The target is a bacterial DUF721 domain-containing protein.

Target sequence: MSNKARSGRFRTLGEAAKNLLDARLGSKLKDYEAVQAWPDAAGPKIASRCVALGIKSDILYVTVPTKVWFTELKALKKKLILNVNQRVGREVIKDIKFITGSSKRKQ

Starting minibinder sequence: SIKERILEAIFREEGRTMRQVLETIDEIEEVLARVRRRFERILRRGELPTEEELREYAEDLERVQRLLRRAERLIERLRELDRAGEAVLQ

Predicted structure:
């Protein structure tokens, strides 16, 4: 029995399930990866206070503790966008919106 | 704003649901790795599988089927949440 012809051409059921789920998830997986990249992209000082929530229409939504943060983070926005996209390896987001909200909560 | 609070809740639920999808995939991989190891032991032995080994195989396949159905439900939940988020933003 040729192991290469039989096993090498067929992916495992687990690998096949992953490939199907990737196809079904589309950009949502990359969106999730971009959200998870936020702490490293923003650095520890910002990430400890500002939480990436999710992406809609290529916009990353990030909470800030108070509106005082809007001005400072607005000045950094272009760099933050580049850092997030660079860590994911593609242009996932085109903009960041800062909203006031919980920086951390138990659900 | 109320709109922002609703959007935040949707995003947090999306994150939780995606983690559950990834955990479910990890469980599928674990079960299939166990099946592969058992099959390889049987082949090395050079004898037919026992009735107990066949039962264990059937149980593992049933578990994979349940996990796949769970993953499908979670992905559909993600789609519902995506639509809800779009509706909030119009």

All structures and binding outcomes here are computed predictions; none has been measured.

Problem. On the binder's second helix, Ile75 and Arg79 lie against the target's Arg24, and Leu89 against its Lys56 and Tyr61. Is a variant with methionine, glutamate and alanine in their respective places predicted to bind more strongly or more weakly than the starting design?

Solution. Neither; the start remains the working design. Met75 also reaches the target's Leu21 and Leu25, and Glu79 replaces a like-charge pairing with a salt bridge, but Ala89 only grazes Tyr61. Gains and losses may cancel.

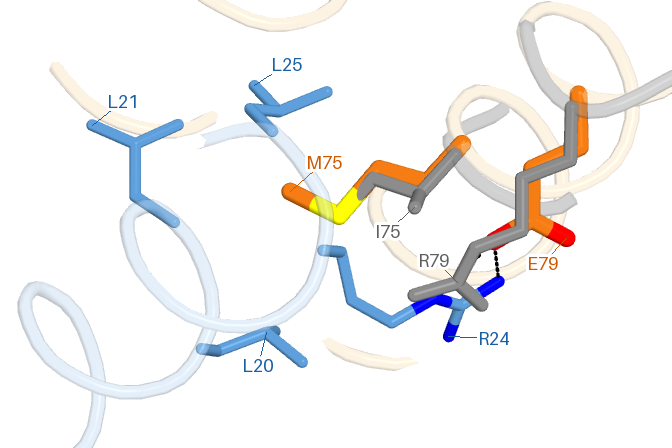
Met75 and Glu79 near the target's Leu21, Arg24 and Leu25, with old side chains gray, new ones orange and target residues blue. These views use one predicted model apiece and draw its polar contacts as dashes; the text goes by what most predictions agree on, which may be fewer bonds.

Problem. On the first helix, Glu4 touches the target's Ile99, and Ile25 its Lys18 and Leu21. Do lysine in place of Glu4 and valine in place of Ile25 improve predicted affinity?

Solution. No, predicted affinity is poorer. Lys4 still touches Ile99, but the shorter Val25 loses Lys18. Thinner packing or added positive charge near a basic target could be responsible.

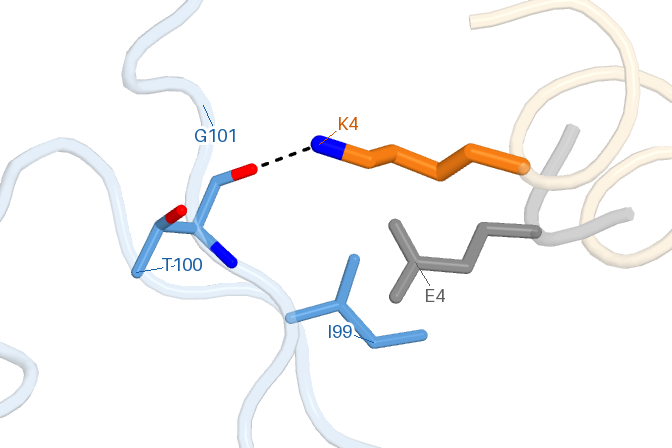
Lysine in place of Glu4, beside the target's Ile99, Thr100 and Gly101.

Problem. Glu72, on the second helix, has no steady target contact. Is aspartate in its place deleterious to predicted binding?

Solution. No, it is predicted to be advantageous, and this variant becomes the working design. Asp72 forms a salt bridge with the target's Arg24, although the binder's Glu29 loses its bridge to Lys18. The shorter side chain probably positions the same charge better.

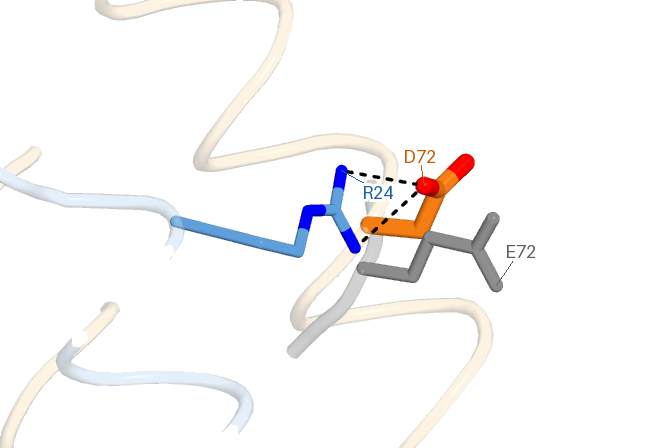
Aspartate in place of Glu72, with the target's Arg24.

Problem. Val35, on the first helix, has no lasting contact with the target. Does leucine in its place make a stronger or weaker predicted binder?

Solution. Neither, it is on par with the working design, which stays. Leu35 makes no steady contact either, so its extra carbon apparently adds nothing.

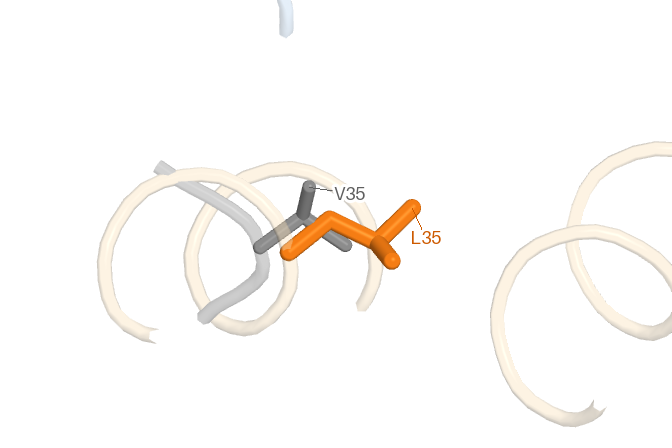
Leucine in place of Val35, with no target residue near enough to draw.

Problem. The first helix's Leu32 rests on the target's Leu13 and Gly14, and Arg36 on its Thr12. Do phenylalanine in place of Leu32 and glycine in place of Arg36 give better predicted affinity?

Solution. Yes, predicted affinity is better, and both edits carry forward. Phe32 keeps the same partners, while Gly36 brushes the target's Ser7 and Phe10. The binder's Val35 and Phe39 now meet Phe10, and Phe39 also meets Arg6. Removing a bulky positive side chain may let this target segment settle closer, though neither edit is tested alone.

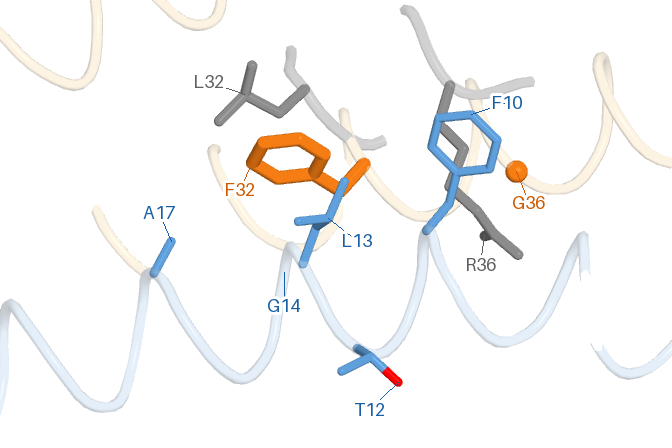
Phe32 and Gly36 near the target's Phe10, Thr12, Leu13 and Gly14.

Problem. Glu86, late in the second helix, grazes the target's Lys56. Is aspartate in its place expected to harm binding?

Solution. No, it is predicted to be neutral and is not kept. Asp86 gains a salt bridge with Lys56, but exposed ion pairs compete with water and may contribute little.

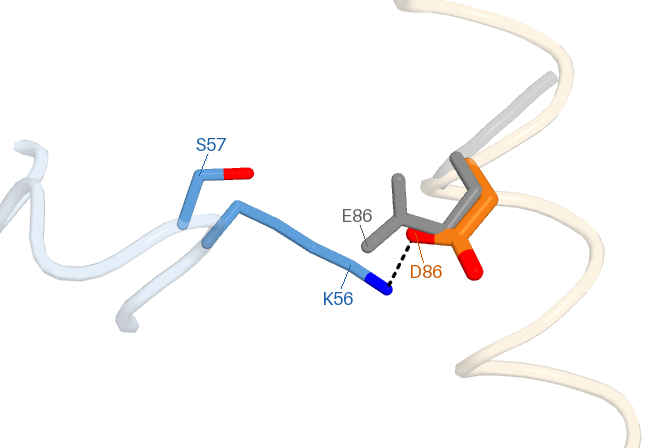
Aspartate in place of Glu86, beside the target's Lys56 and Ser57.

Problem. Gly36 skims the target's Ser7 and Phe10, while Ile75 contacts its Arg24 and Leu25. With asparagine in place of Gly36 and valine in place of Ile75, is predicted binding stronger or weaker?

Solution. It is predicted to be weaker. Asn36 hydrogen-bonds to Ser7's backbone and touches Phe10, but Val75 loses Leu25. Crowding at 36 or reduced hydrophobic cover at 75 could explain it.

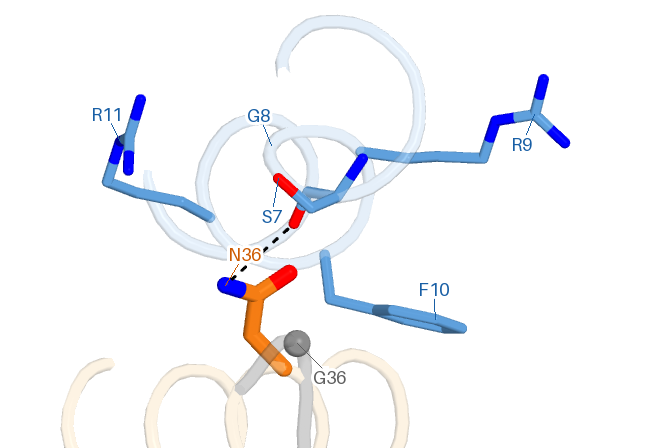
Asparagine in place of Gly36, near the target's Ser7 and Phe10.

Problem. Glu29, on the first helix, touches the target's Lys18, and Asp72 pairs with its Arg24. Do leucine in place of Glu29 and glutamate in place of Asp72 raise predicted affinity?

Solution. No, predicted affinity falls. Leu29 adds contact with the target's Gly14, but Glu72 loses the salt bridge, and the binder's Val21 and Ala71 slip off the target's Leu25 and Leu21. Undoing the earlier gain at 72 is the likely cause, though Leu29 may contribute.

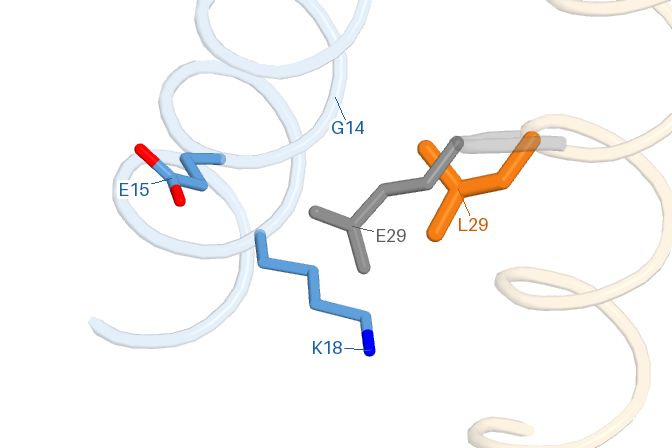
Leucine in place of Glu29, near the target's Gly14, Glu15 and Lys18.

Problem. The first helix's Arg12 lies on the target's Leu53 and hydrogen-bonds to the backbone of its Ser102 and Lys104. Is methionine in its place deleterious to predicted binding?

Solution. No, the prediction is neutral. Met12 keeps none of these contacts, suggesting that bonds to this possibly mobile target loop are worth little.

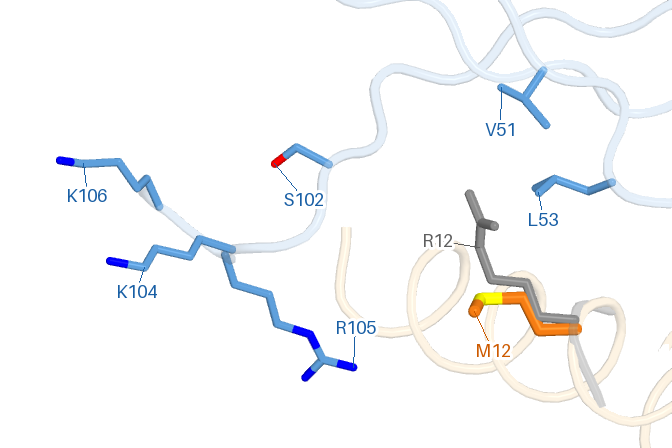
Methionine in place of Arg12, near the target's Leu53, Ser102 and Lys104.

Problem. Glu8, on the first helix, touches the target's Leu53 and hydrogen-bonds to its Ser102 backbone; Leu78, on the second, grazes its Leu25. Do glutamine in place of Glu8 and methionine in place of Leu78 strengthen or weaken predicted binding?

Solution. Neither; the variant is about level. Gln8 keeps Leu53 but drops the hydrogen bond, and Met78 only brushes the target's Leu25 and Lys28. Again the loop bond looks dispensable.

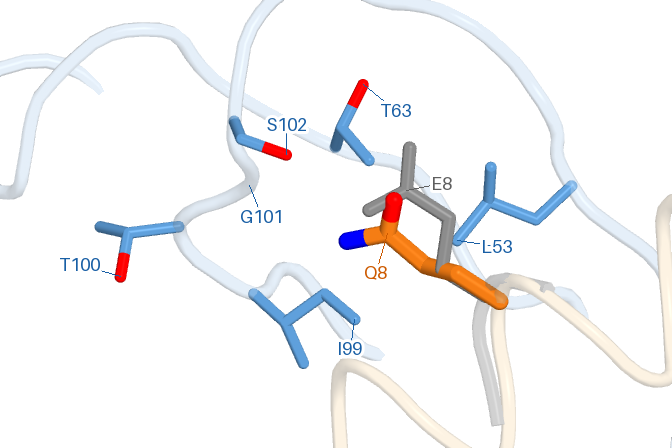
Glutamine in place of Glu8, near the target's Leu53 and Ser102.

Problem. Arg12 contacts the target's Leu53, Ser102 and Lys104, and nearby Arg16 touches its terminal Gln107. Do valine in place of Arg12 and glutamine in place of Arg16 give better predicted affinity?

Solution. No, predicted affinity is about equal. Neither replacement holds a steady contact, further evidence that the target's tail contributes little.

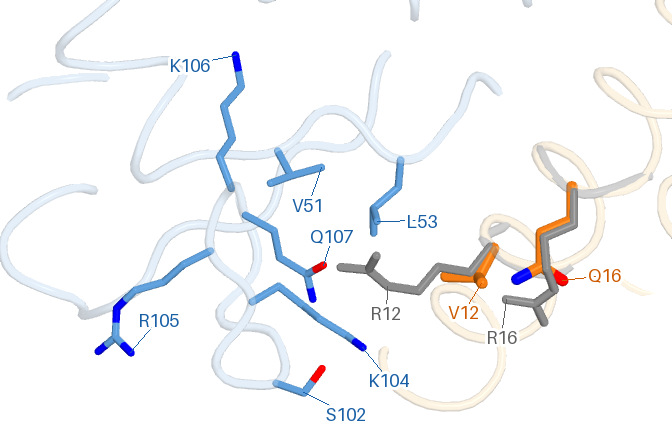
Val12 and Gln16 near the target's Leu53, Ser102, Lys104 and Gln107.

Problem. Leu68, on the second helix, just reaches the target's Leu21. Is phenylalanine in its place predicted to be deleterious?

Solution. No, it is neutral in the prediction, and the working design stands. The larger ring lies against the target's Ala17 and Leu21, but this added packing seems insufficient alone.

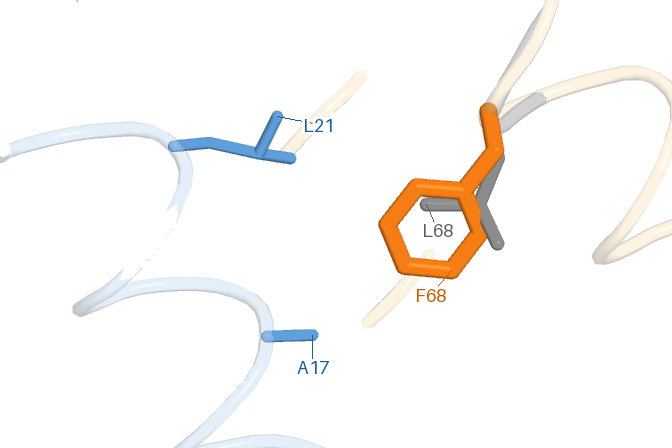
Phenylalanine in place of Leu68, with the target's Ala17 and Leu21.

Problem. Along the first helix, Val21 touches the target's Leu25, Ile25 its Lys18 and Leu21, and Glu40 its Ser7. Do isoleucine, tyrosine and methionine in their respective places make a stronger or weaker predicted binder?

Solution. They make a weaker predicted binder. Ile21 keeps its partner, Tyr25 trades Lys18 for a hydrogen bond to the target's Arg24, and Met40 loses Ser7. The binder's Phe39, Ala71 and Ile75 also shed contacts, so added bulk may be disturbing the fit.

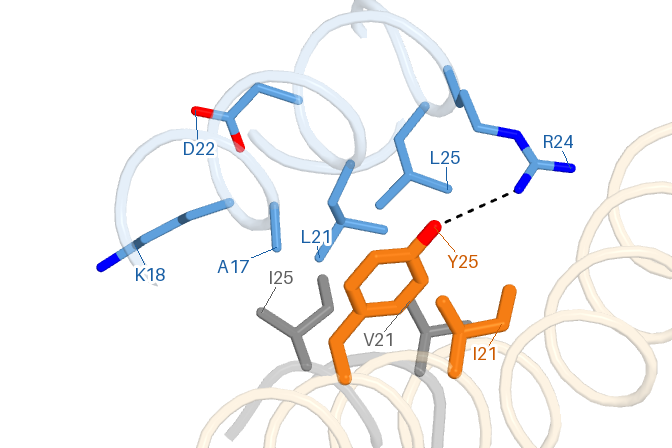
Tyr25 and Ile21 near the target's Lys18, Leu21, Arg24 and Leu25.

Problem. Met18, on the first helix, nestles among the target's Leu25, Lys28 and Tyr32, while Phe32 covers its Leu13 and Gly14. Do phenylalanine in place of Met18 and leucine in place of Phe32 improve predicted affinity?

Solution. No, predicted affinity is poorer. Phe18 adds the target's Leu29 and Leu32 keeps its partners, but the binder's Phe11, Phe39 and Ala71 lose contacts. A rigid ring may fit position 18 less well than flexible methionine, or the ring at 32 may be missed.

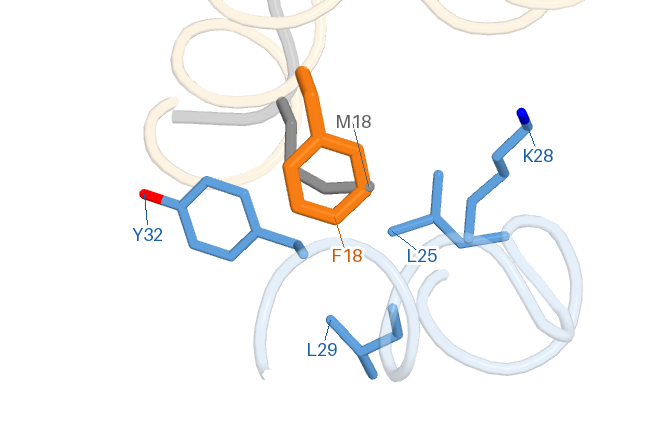
Phenylalanine in place of Met18, among the target's Leu25, Lys28, Leu29 and Tyr32.

Problem. Ile25 contacts the target's Lys18 and Leu21, and Leu68 grazes that same leucine. Are glutamate in place of Ile25 and valine in place of Leu68 expected to harm binding?

Solution. No, together they are predicted to be neutral. Glu25 keeps both partners and forms a salt bridge with Lys18, but approaches the target's Asp22; Val68 loses contact. Attraction and repulsion may offset each other.

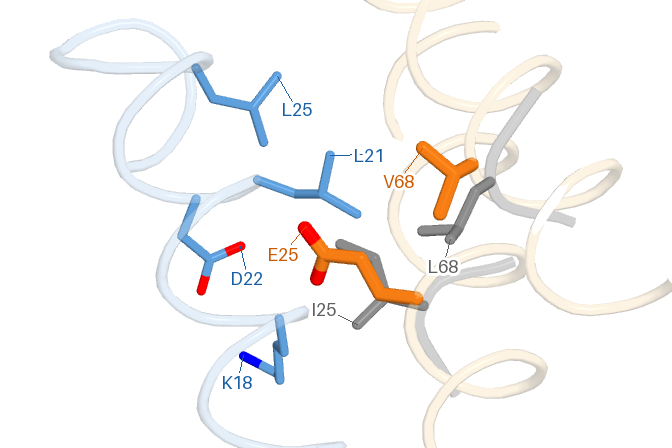
Glu25 and Val68 near the target's Lys18, Leu21 and Asp22.

Problem. The first helix's Arg19 touches the target's Tyr32 and Gln107, and Phe39 its Arg6 and Phe10; Leu89 touches its Lys56 and Tyr61. With asparagine, tyrosine and alanine in their respective places, is predicted binding stronger or weaker?

Solution. Neither, it is about on par. Asn19 hydrogen-bonds to Tyr32, Tyr39 preserves the aromatic packing, and Ala89 gives up most contact. Since both variants with Ala89 are neutral, leucine there is probably not essential.

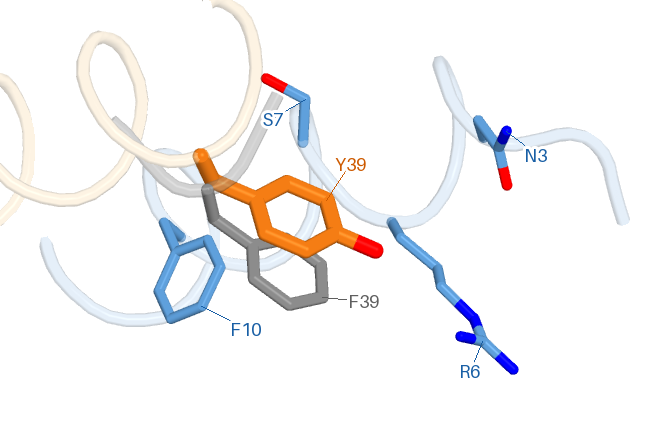
Tyrosine in place of Phe39, near the target's Arg6 and Phe10.

Problem. Glu29 touches the target's Lys18, while Leu68 and Glu86 graze its Leu21 and Lys56, respectively. Do glutamine in place of Glu29, phenylalanine in place of Leu68 and aspartate in place of Glu86 give better predicted affinity?

Solution. Yes, predicted affinity improves, and all three enter the working design. Gln29 adds the target's Gly14, Phe68 covers its Ala17 and Leu21, and Asp86 pairs with Lys56. The latter two edits are each neutral alone, so either Gln29 matters or small gains accumulate.

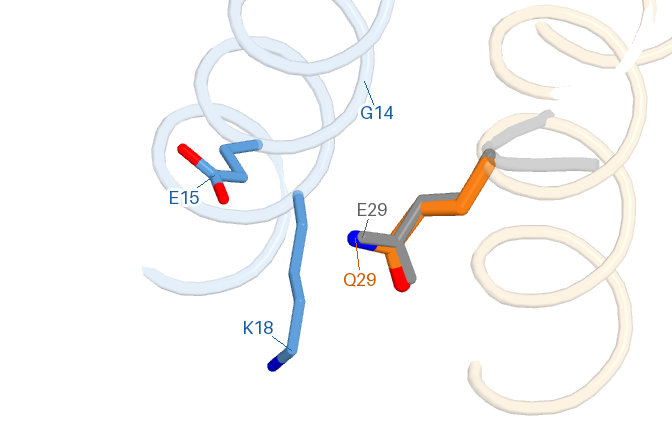
Glutamine in place of Glu29, near the target's Gly14, Glu15 and Lys18.

Problem. Ile75 lies against the target's Arg24. Is glutamate in its place deleterious to predicted binding?

Solution. Yes, it is predicted to be deleterious. Glu75 forms a salt bridge with Arg24 and touches the target's Leu25, but the binder's Phe68 loses Ala17 and Ala71 loses Leu21. A charge beside these leucines probably costs more than the bridge returns.

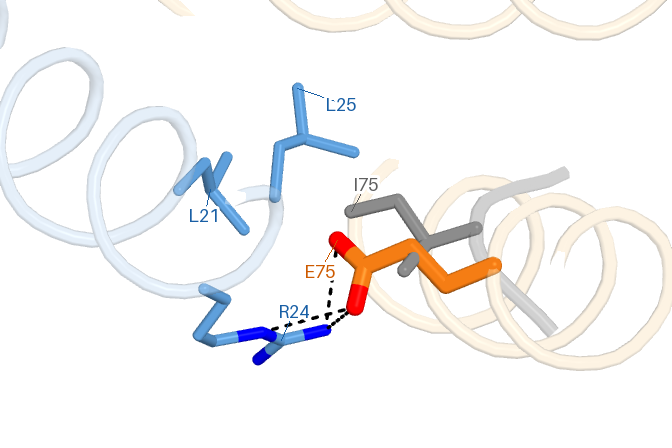
Glutamate in place of Ile75, beside the target's Leu21, Arg24 and Leu25.

Problem. Arg79 sits near the target's similarly charged Arg24. Does aspartate in its place make a stronger or weaker predicted binder?

Solution. Neither, so the working design stays. Asp79 removes the like-charge pairing and forms a salt bridge with the target's Lys28, but the binder's Glu14 loses its own bridge to that lysine. The edit may simply exchange partners.

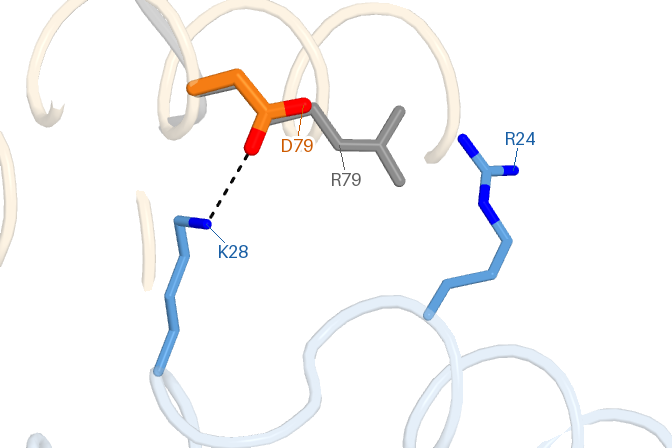
Aspartate in place of Arg79, with the target's Arg24 and Lys28.

The best design carries Gln29, Phe32, Gly36, Phe68, Asp72 and Asp86. It is predicted to bind far better than the start, with a confidently modelled interface.

Final sequence: SIKERILEAIFREEGRTMRQVLETIDEIQEVFARVGRRFERILRRGELPTEEELREYAEDLERVQRLFRRADRLIERLRELDRAGDAVLQ

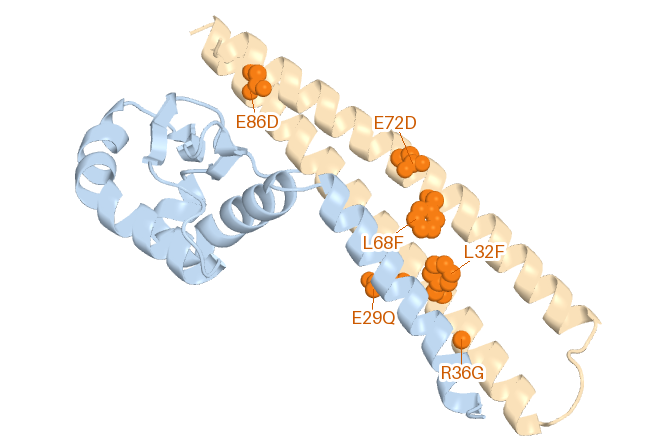
The final complex, target pale blue and binder pale orange, with side chains that differ from the start as orange spheres.

The predictions favor a largely hydrophobic binder face along the target's helices. The binder's Met18, Val21, Leu22, Ile25, Phe68 and Ala71 cover the stretch from the target's Ala17 to Tyr32. Further along, Phe32, Val35 and Phe39 meet the target's Phe10 to Gly14, with tiny Gly36 apparently leaving room. The binder's Phe11, never edited, spans the target's Leu53 to Lys56 and Tyr61.

Around this face, the predictions favor short acidic side chains, most clearly Asp72 against the target's Arg24. Asp82 and Asp86 pair with target lysines, and Gln29 belongs to a favorable combination. Position 75 appears to want a sizeable nonpolar residue, while positions 12, 16 and 79 tolerate change.

The predictions argue against glutamate at binder positions 72 and 75. Less certainly, because these edits come in combinations, they disfavor rings at 18 and 25, valine at 25 or 75, and asparagine at 36. A new salt bridge is no guarantee of better predicted binding, especially where it disturbs neighboring packing.